# Nanobody replacements at the interface with SepF

The target is cell division protein SepF from Candidatus Lokiarchaeota archaeon.

Target sequence: MKITAEEKQVNPPVYIRKLELQDQRDLKHISENLAKNRILFVQTRLFFEQHQHDLITLKNTMNKLKQICMRHGGSVGRIGDDILVLTPNDQIKLY

Starting nanobody, numbered sequentially rather than by an antibody scheme: EVQLVESGGGLVQAGGSLRLSCAASGFLLSRANTTWYRQAPGKEREWVAAIYSRGRKDYADSVKGRFTISRDNSKNTVYLQMNSLKPEDTAVYYCNVYRLSEDLEVLDYWGQGTQVTVSS

Co-folded model of the target and the binder:
């Protein structure tokens, strides 16, 4: 039985990754990284600059991002004006 | 509590100039994206010029080269300098800002508008 060669340790390292949000296509990439138990710092500057005249898209994308994070059991928060912090599960909490 | 007050509109002859102001209270315009919109009677509201929180500017093709947007952070005010005005620029001009709340809601705010009338 090859448990140690094919499985992660009981407490694997938690990775932090920086991603950029430009449009709704990036939500899939964000979701994939959360599924890998990564903490994400998401730069949103370009997203808001590119969609500033389309409030519906801005609101829909932010709602989808929140829903994705919640489906993984994580939390979402802000750092400054344009960086989001997303946690990948309910063991890593923002407050 | 967040308020936007536009001013500076009026009646002007074609070829003339006006400077609109959008003064904000309740938050800092340096931390928001500000857009001027306009709406002529019977038409859809259209964007005119934008200034982003980090200072980048953008203009609709119809006003590029004639209008200049700027921000004075010490007065928490955004300006729209309108030169070479045309009768087609006649509209109510609105200041819009939006920000992202702590719970990631996109919150947008609008002023009451200021009338610009350009006579031929």
């Amino acid at each position: 039985m090859k448990i140690t060669a094919e499985e992660k340790q009981v407490n694997p390292p938690v990775y932090i990754r920086k991603l950029e949000l430009q449009d709704q296509r990036d939500l899939k990439h964000i979701s994939e990284n959360l599924a890998k138990n990564r903490i994400l710092f998401v730069q949103t500057r370009l997203f808001f600059e590119q969609h500033q005249h389309d409030l519906i898209t801005l609101k829909n994308t932010m709602n989808k991002l929140k829903q994705i994070c919640m489906r993984h059991g994580g939390s979402v928060g802000r750092i400054g004006d344009d960086i989001l912090v997303l946690t990948p599960n309910d063991q890593i909490k923002l407050y | 509590e967040v308020q936007l007050v536009e001013s500076g509109g009026g009646l002007v002859q074609a070829g003339g100039s006006l400077r609109l102001s959008c003064a904000a209270s309740g938050f800092l315009l340096s931390r928001a994206n500000t857009t001027w919109y306009r709406q002529a009677p019977g038409k859809e509201r259209e964007w005119v010029a934008a200034i982003y929180s980090r200072g980048r500017k953008d203009y609709a093709d119809s006003v590029k080269g004639r209008f200049t947007i700027s921000r004075d952070n010490s007065k928490n005010t955004v300006y729209l300098q309108m030169n070479s005005l045309k009768p087609e620029d006649t509209a109510v001009y609105y200041c819009n800002v939006y920000r992202l709340s702590e719970d990631l809601e996109v919150l947008d705010y609008w002023g009451q508008g200021t009338q610009v009338t350009v006579s031929s």

All structures and outcomes here are computed predictions about the binding interface, not measurements.

## The CDR3 loop

How does L104V, in the binder's CDR3, affect predicted recognition of the target? Recognition improves. L104 lies against target K66, V76 and L84. Valine keeps V76 and L84, reaches G77, and hydrogen-bonds to K66 through the backbone. The shorter side chain may let the loop settle closer to the target's strand. This candidate becomes the parent, the design on which further replacements are made.

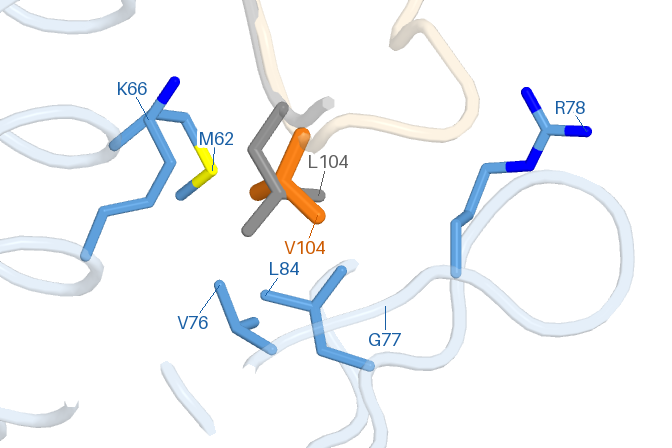
L104V near target K66, V76, G77 and L84, with the old side chain gray, the new one orange and target residues blue. Only one of the repeated predictions is pictured each time, with dashes for its possible hydrogen bonds; the text follows the consensus of the predictions, so the two can differ.

Is L100A+D103N, also in CDR3, predicted to improve binding, or is it a liability? It is a severe liability, and the binder cannot be placed reliably. In the parent, L100 nestles among target F48, M62 and R78, with a backbone hydrogen bond to R78, while D103 makes one to K66. Alanine could leave a hydrophobic gap, but neither replacement can be blamed separately. The parent stays.

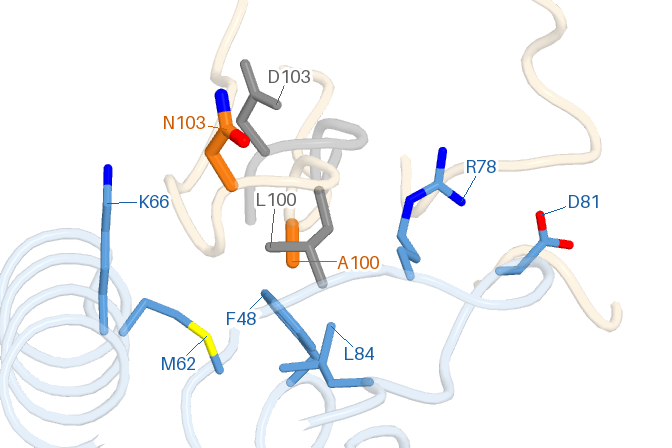
L100A+D103N with target F48, M62, K66 and R78.

## Aromatic and charged contacts across the loops

In which direction does Y52F+Y98F push predicted binding? Nowhere; it stays about level. In CDR2, Y52 rests against target E49 and Q52, hydrogen-bonding to Q52 and the E49 backbone. Phenylalanine keeps the packing without those bonds. In CDR3, F98 covers target F48, L55 and L58 as Y98 does, and adds Q52. The hydroxyls appear dispensable, but with no gain the parent is unchanged.

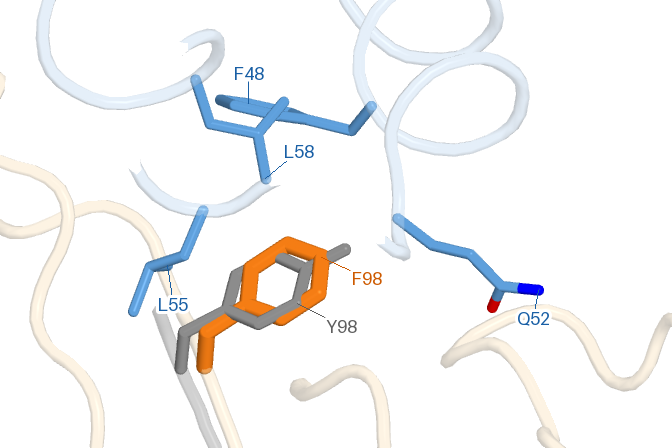
Y98F beside target F48, Q52, L55 and L58.

Is the binder predicted to be worse than the parent after D108Y in CDR3? Yes, it is worse. D108 touches target L55 and forms a salt bridge with K59. Tyrosine keeps only the L55 contact. The binder's framework Y37 gains a hydrogen bond to the target's Q52 backbone, but this apparently cannot make up for the lost charge pair. D108 stays.

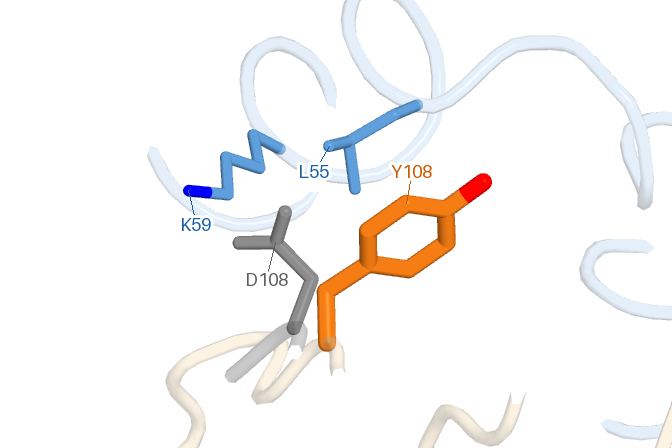
D108Y beside target L55 and K59.

True or false: R31F, in CDR1, is predicted to favor binding. False; it disfavors binding. R31 forms a salt bridge with target D81, although it also sits near the positive R78. Phenylalanine removes that repulsion and still touches D81, but cannot pair with its charge. The attraction seems to outweigh the repulsion, and R31 is kept.

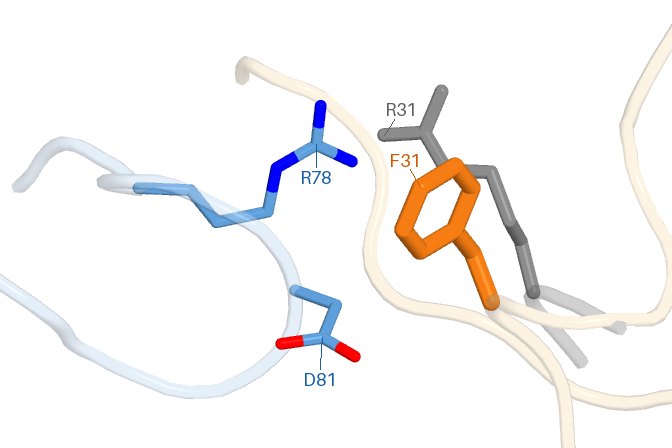
R31F near target R78 and D81.

Does the R56E variant, changed in CDR2, show enhanced predicted affinity? No, diminished. R56 lies against target E49, so glutamate puts negative charge beside negative charge. The binder's R54 also loses its salt bridge with target D82. Both effects plausibly contribute, and the parent keeps R56.

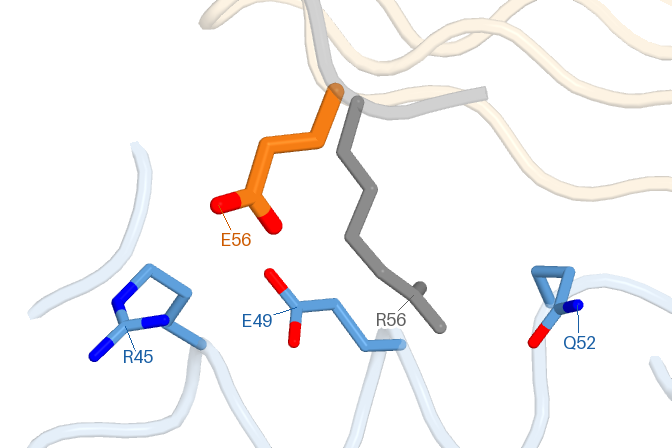
R56E near target R45, E49 and Q52.

## CDR3 and the target's helical surface

What does S101I do to predicted recognition? Recognition suffers badly, and no dependable complex emerges. The binder's S101 only grazes target R78, so its contacts do not explain the result. A bulky, branched side chain might disturb the shape of CDR3 next to L100. Serine stays.

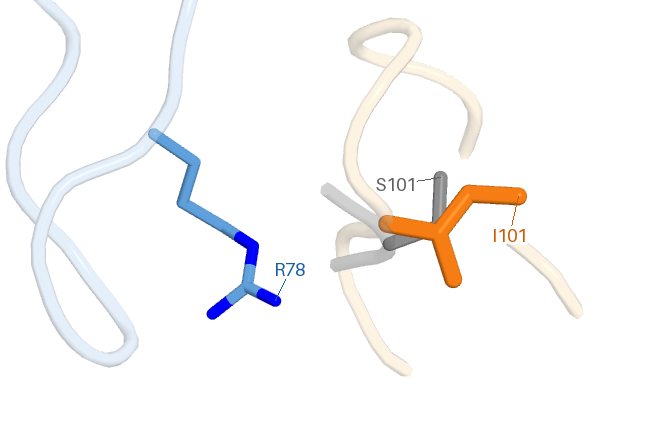
S101I near target R78.

Is Y98T+V106E expected to help binding, or is it a liability? It is a major liability, leaving the binder's position uncertain. In the parent, Y98 covers target F48, L55 and L58, and V106 meets F48, L58, K59 and M62. Threonine removes a ring from this largely hydrophobic patch, while glutamate brings a charge into it. Either could be responsible, and neither is carried forward.

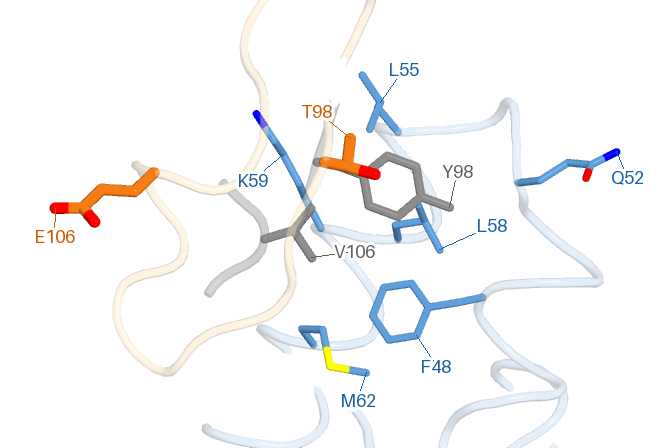
Y98T+V106E laid onto the parent's pose, with target F48, L55, L58, K59 and M62.

Which way does D103E move predicted binding? It stays essentially put. Both acids hydrogen-bond to target K66 through the backbone, an interaction that need not depend on side-chain length. Elsewhere, the binder's R31 is no longer close to target R78, without evident benefit. The parent retains D103.

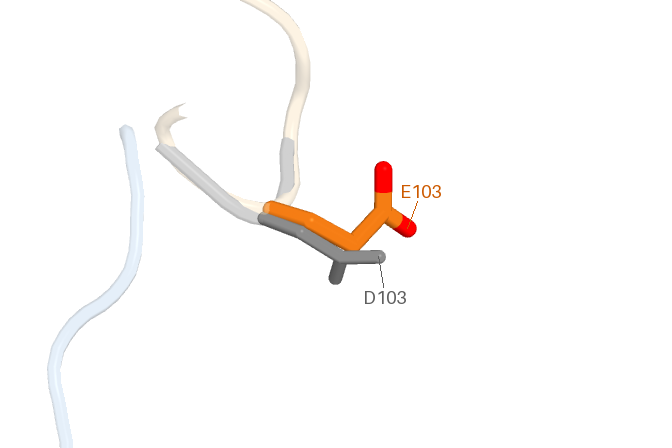
D103E, with no target residue close enough to be drawn.

Does Y98F on its own make a worse binder than the parent in the prediction? No, it binds about the same. The ring again keeps target F48, L55 and L58 and adds Q52, suggesting that the ring matters more than its hydroxyl. Since Y52F+Y98F is also neutral, Y52F appears harmless too, at least alongside F98. Y98 stays.

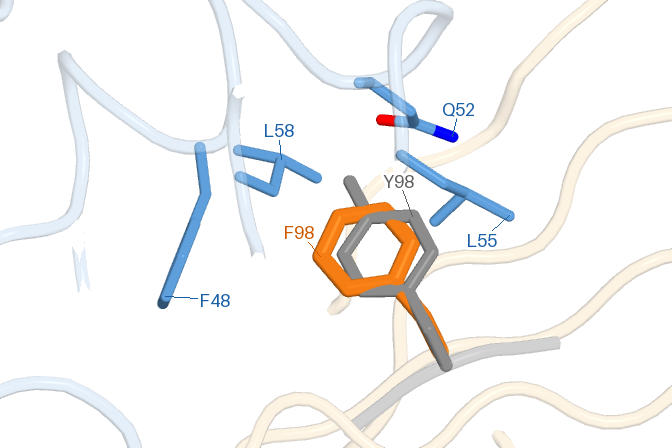
Y98F alone, against target F48, Q52, L55 and L58.

True or false: relative to the parent, V106W is expected to favor binding. False; it strongly disfavors it. Tryptophan still meets target F48, L58 and K59, but loses valine's contact with M62. Farther off, the binder's R54 leaves target R45, and its R31 moves away from target R78. The large ring probably fits poorly and shifts the binder, so hydrophobicity alone seems insufficient here. V106 is retained.

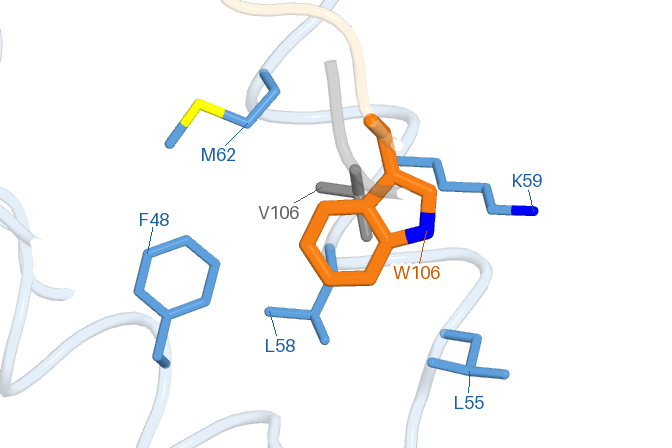
V106W among target F48, L55, L58, K59 and M62.

## CDR2 and the neighboring contacts

Does the Y52N variant have enhanced predicted affinity over the parent? Yes, enhanced. The binder's Y52 lies against and hydrogen-bonds to target E49 and Q52, whereas asparagine merely brushes them. The contacts do not explain this gain, although it agrees with the earlier hint that those hydrogen bonds are dispensable. This candidate becomes the parent.

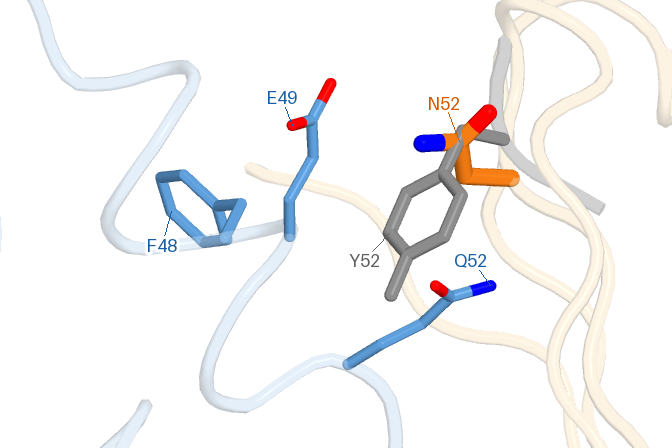
Y52N near target F48, E49 and Q52.

How does predicted recognition respond to N52Y+S53L? Recognition improves. Y52 regains its hydrogen bonds to target Q52 and the E49 backbone. S53 has no consistent target contact, but leucine lies against the target's D81 and D82 loop. The binder's R31 now packs against D81, and its framework Y37 and W47 engage target Q52. Backbone hydrogen bonds between binder Y37 and target H53, and between binder D103 and target K66, are lost.

Restoring Y52 alone would recreate the previous, less favored parent, so the gain can be traced to S53L, perhaps because leucine fills unused space. This candidate is the new parent.

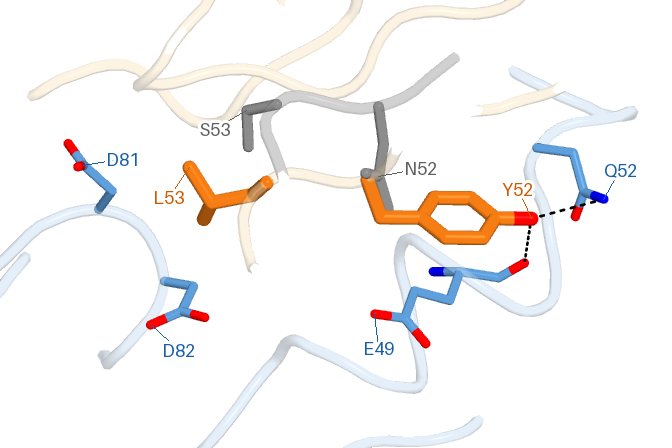
N52Y+S53L with target E49, Q52, D81 and D82.

Does L53I+S101Y improve modelled binding, or is it a liability? It is a serious liability. Isoleucine loses target D82 and only skims D81. In CDR3, tyrosine makes hardly any contact with target R78, just like serine. A new salt bridge from binder R99 to target D81 does not rescue the candidate. Poorer fit at 53 or bulk at 101, as with S101I, could be responsible. Both replacements are dropped.

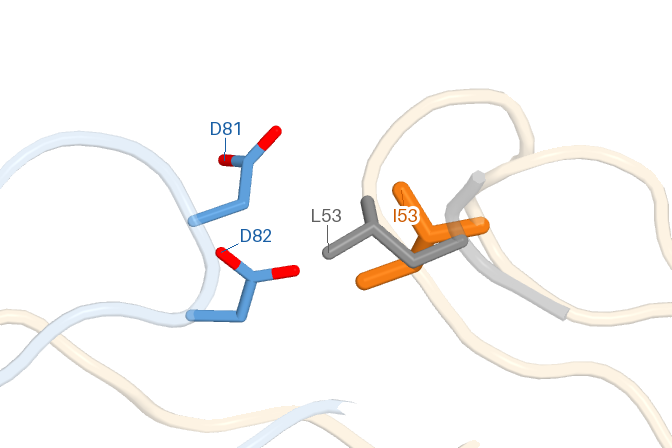
L53I near target D81 and D82.

In which direction does L53R push predicted binding? Sharply downward. Arginine forms salt bridges with target D81 and D82, where leucine simply packs. However, the binder's R31 loses its packing against D81, and its Y37 and W47 lose target Q52. Those are the contacts that arrive with L53, so arginine may unsettle the wider fit despite its complementary charge. L53 stays.

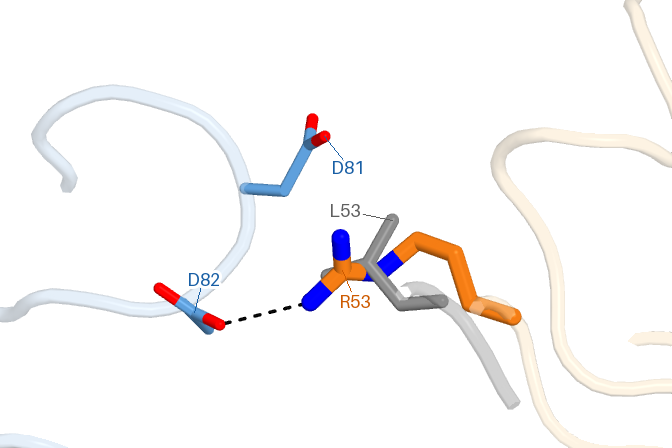
L53R beside target D81 and D82.

Is the binder expected to be worse than the parent after R56Y+V106W? Yes, far worse, with no reliable placement on the target. In this parent, R56 forms a salt bridge with target E49 while sitting near R45, and V106 fits against F48, L58, K59 and M62. Tyrosine gives up the charge pair, but V106W is already very damaging alone in an earlier parent, so the share due to R56Y is unknown. Neither is kept.

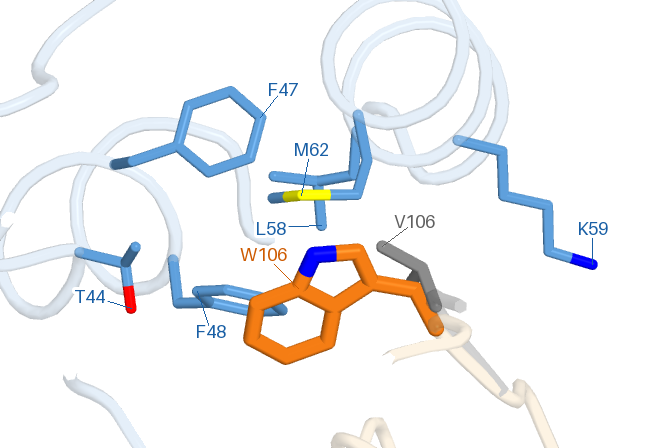
V106W laid onto the parent's pose, near target F48, L58, K59 and M62.

## What the predictions favor against SepF

The best design carries S53L+L104V. It is predicted to bind far better than the starting nanobody, with a confidently modelled interface.

Its sequence: EVQLVESGGGLVQAGGSLRLSCAASGFLLSRANTTWYRQAPGKEREWVAAIYLRGRKDYADSVKGRFTISRDNSKNTVYLQMNSLKPEDTAVYYCNVYRLSEDVEVLDYWGQGTQVTVSS

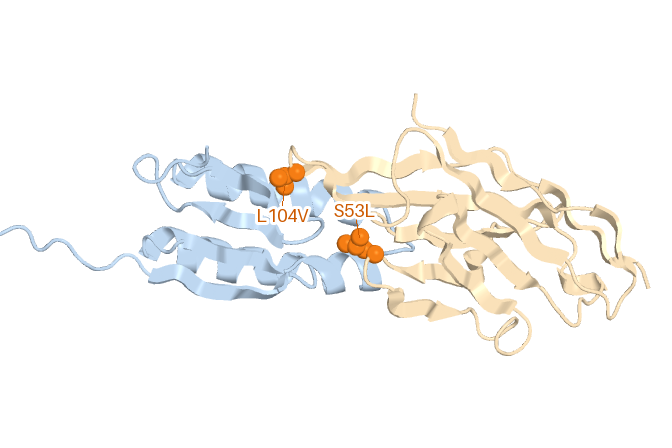
The final complex, with the target pale blue, the binder pale orange and side chains that differ from the start as orange spheres.

The predictions favor a closely fitted hydrophobic CDR3 over target F48, L55, L58 and M62. That means an aromatic ring at binder position 98, either tyrosine or phenylalanine, and compact valine at 106. Leucine at 100 seems worth keeping, although it is never changed alone. At 104, valine suits target V76, G77 and L84 better than leucine does.

Around this core, they favor binder R31 facing target D81, binder R56 facing target E49, and binder D108 facing target K59. Binder position 53 does best with leucine, even beside an acidic loop. Position 52 is tolerant, with asparagine preferred to tyrosine when 53 is serine and untested alongside L53. Position 103 accepts either acid.

The replacements they disfavor are tryptophan at 106, bulky side chains at 101, an acid at 56, arginine at 53, and aromatics in place of the charges at 31 and 108. An added salt bridge is no guarantee of better predicted binding when the surrounding fit is lost.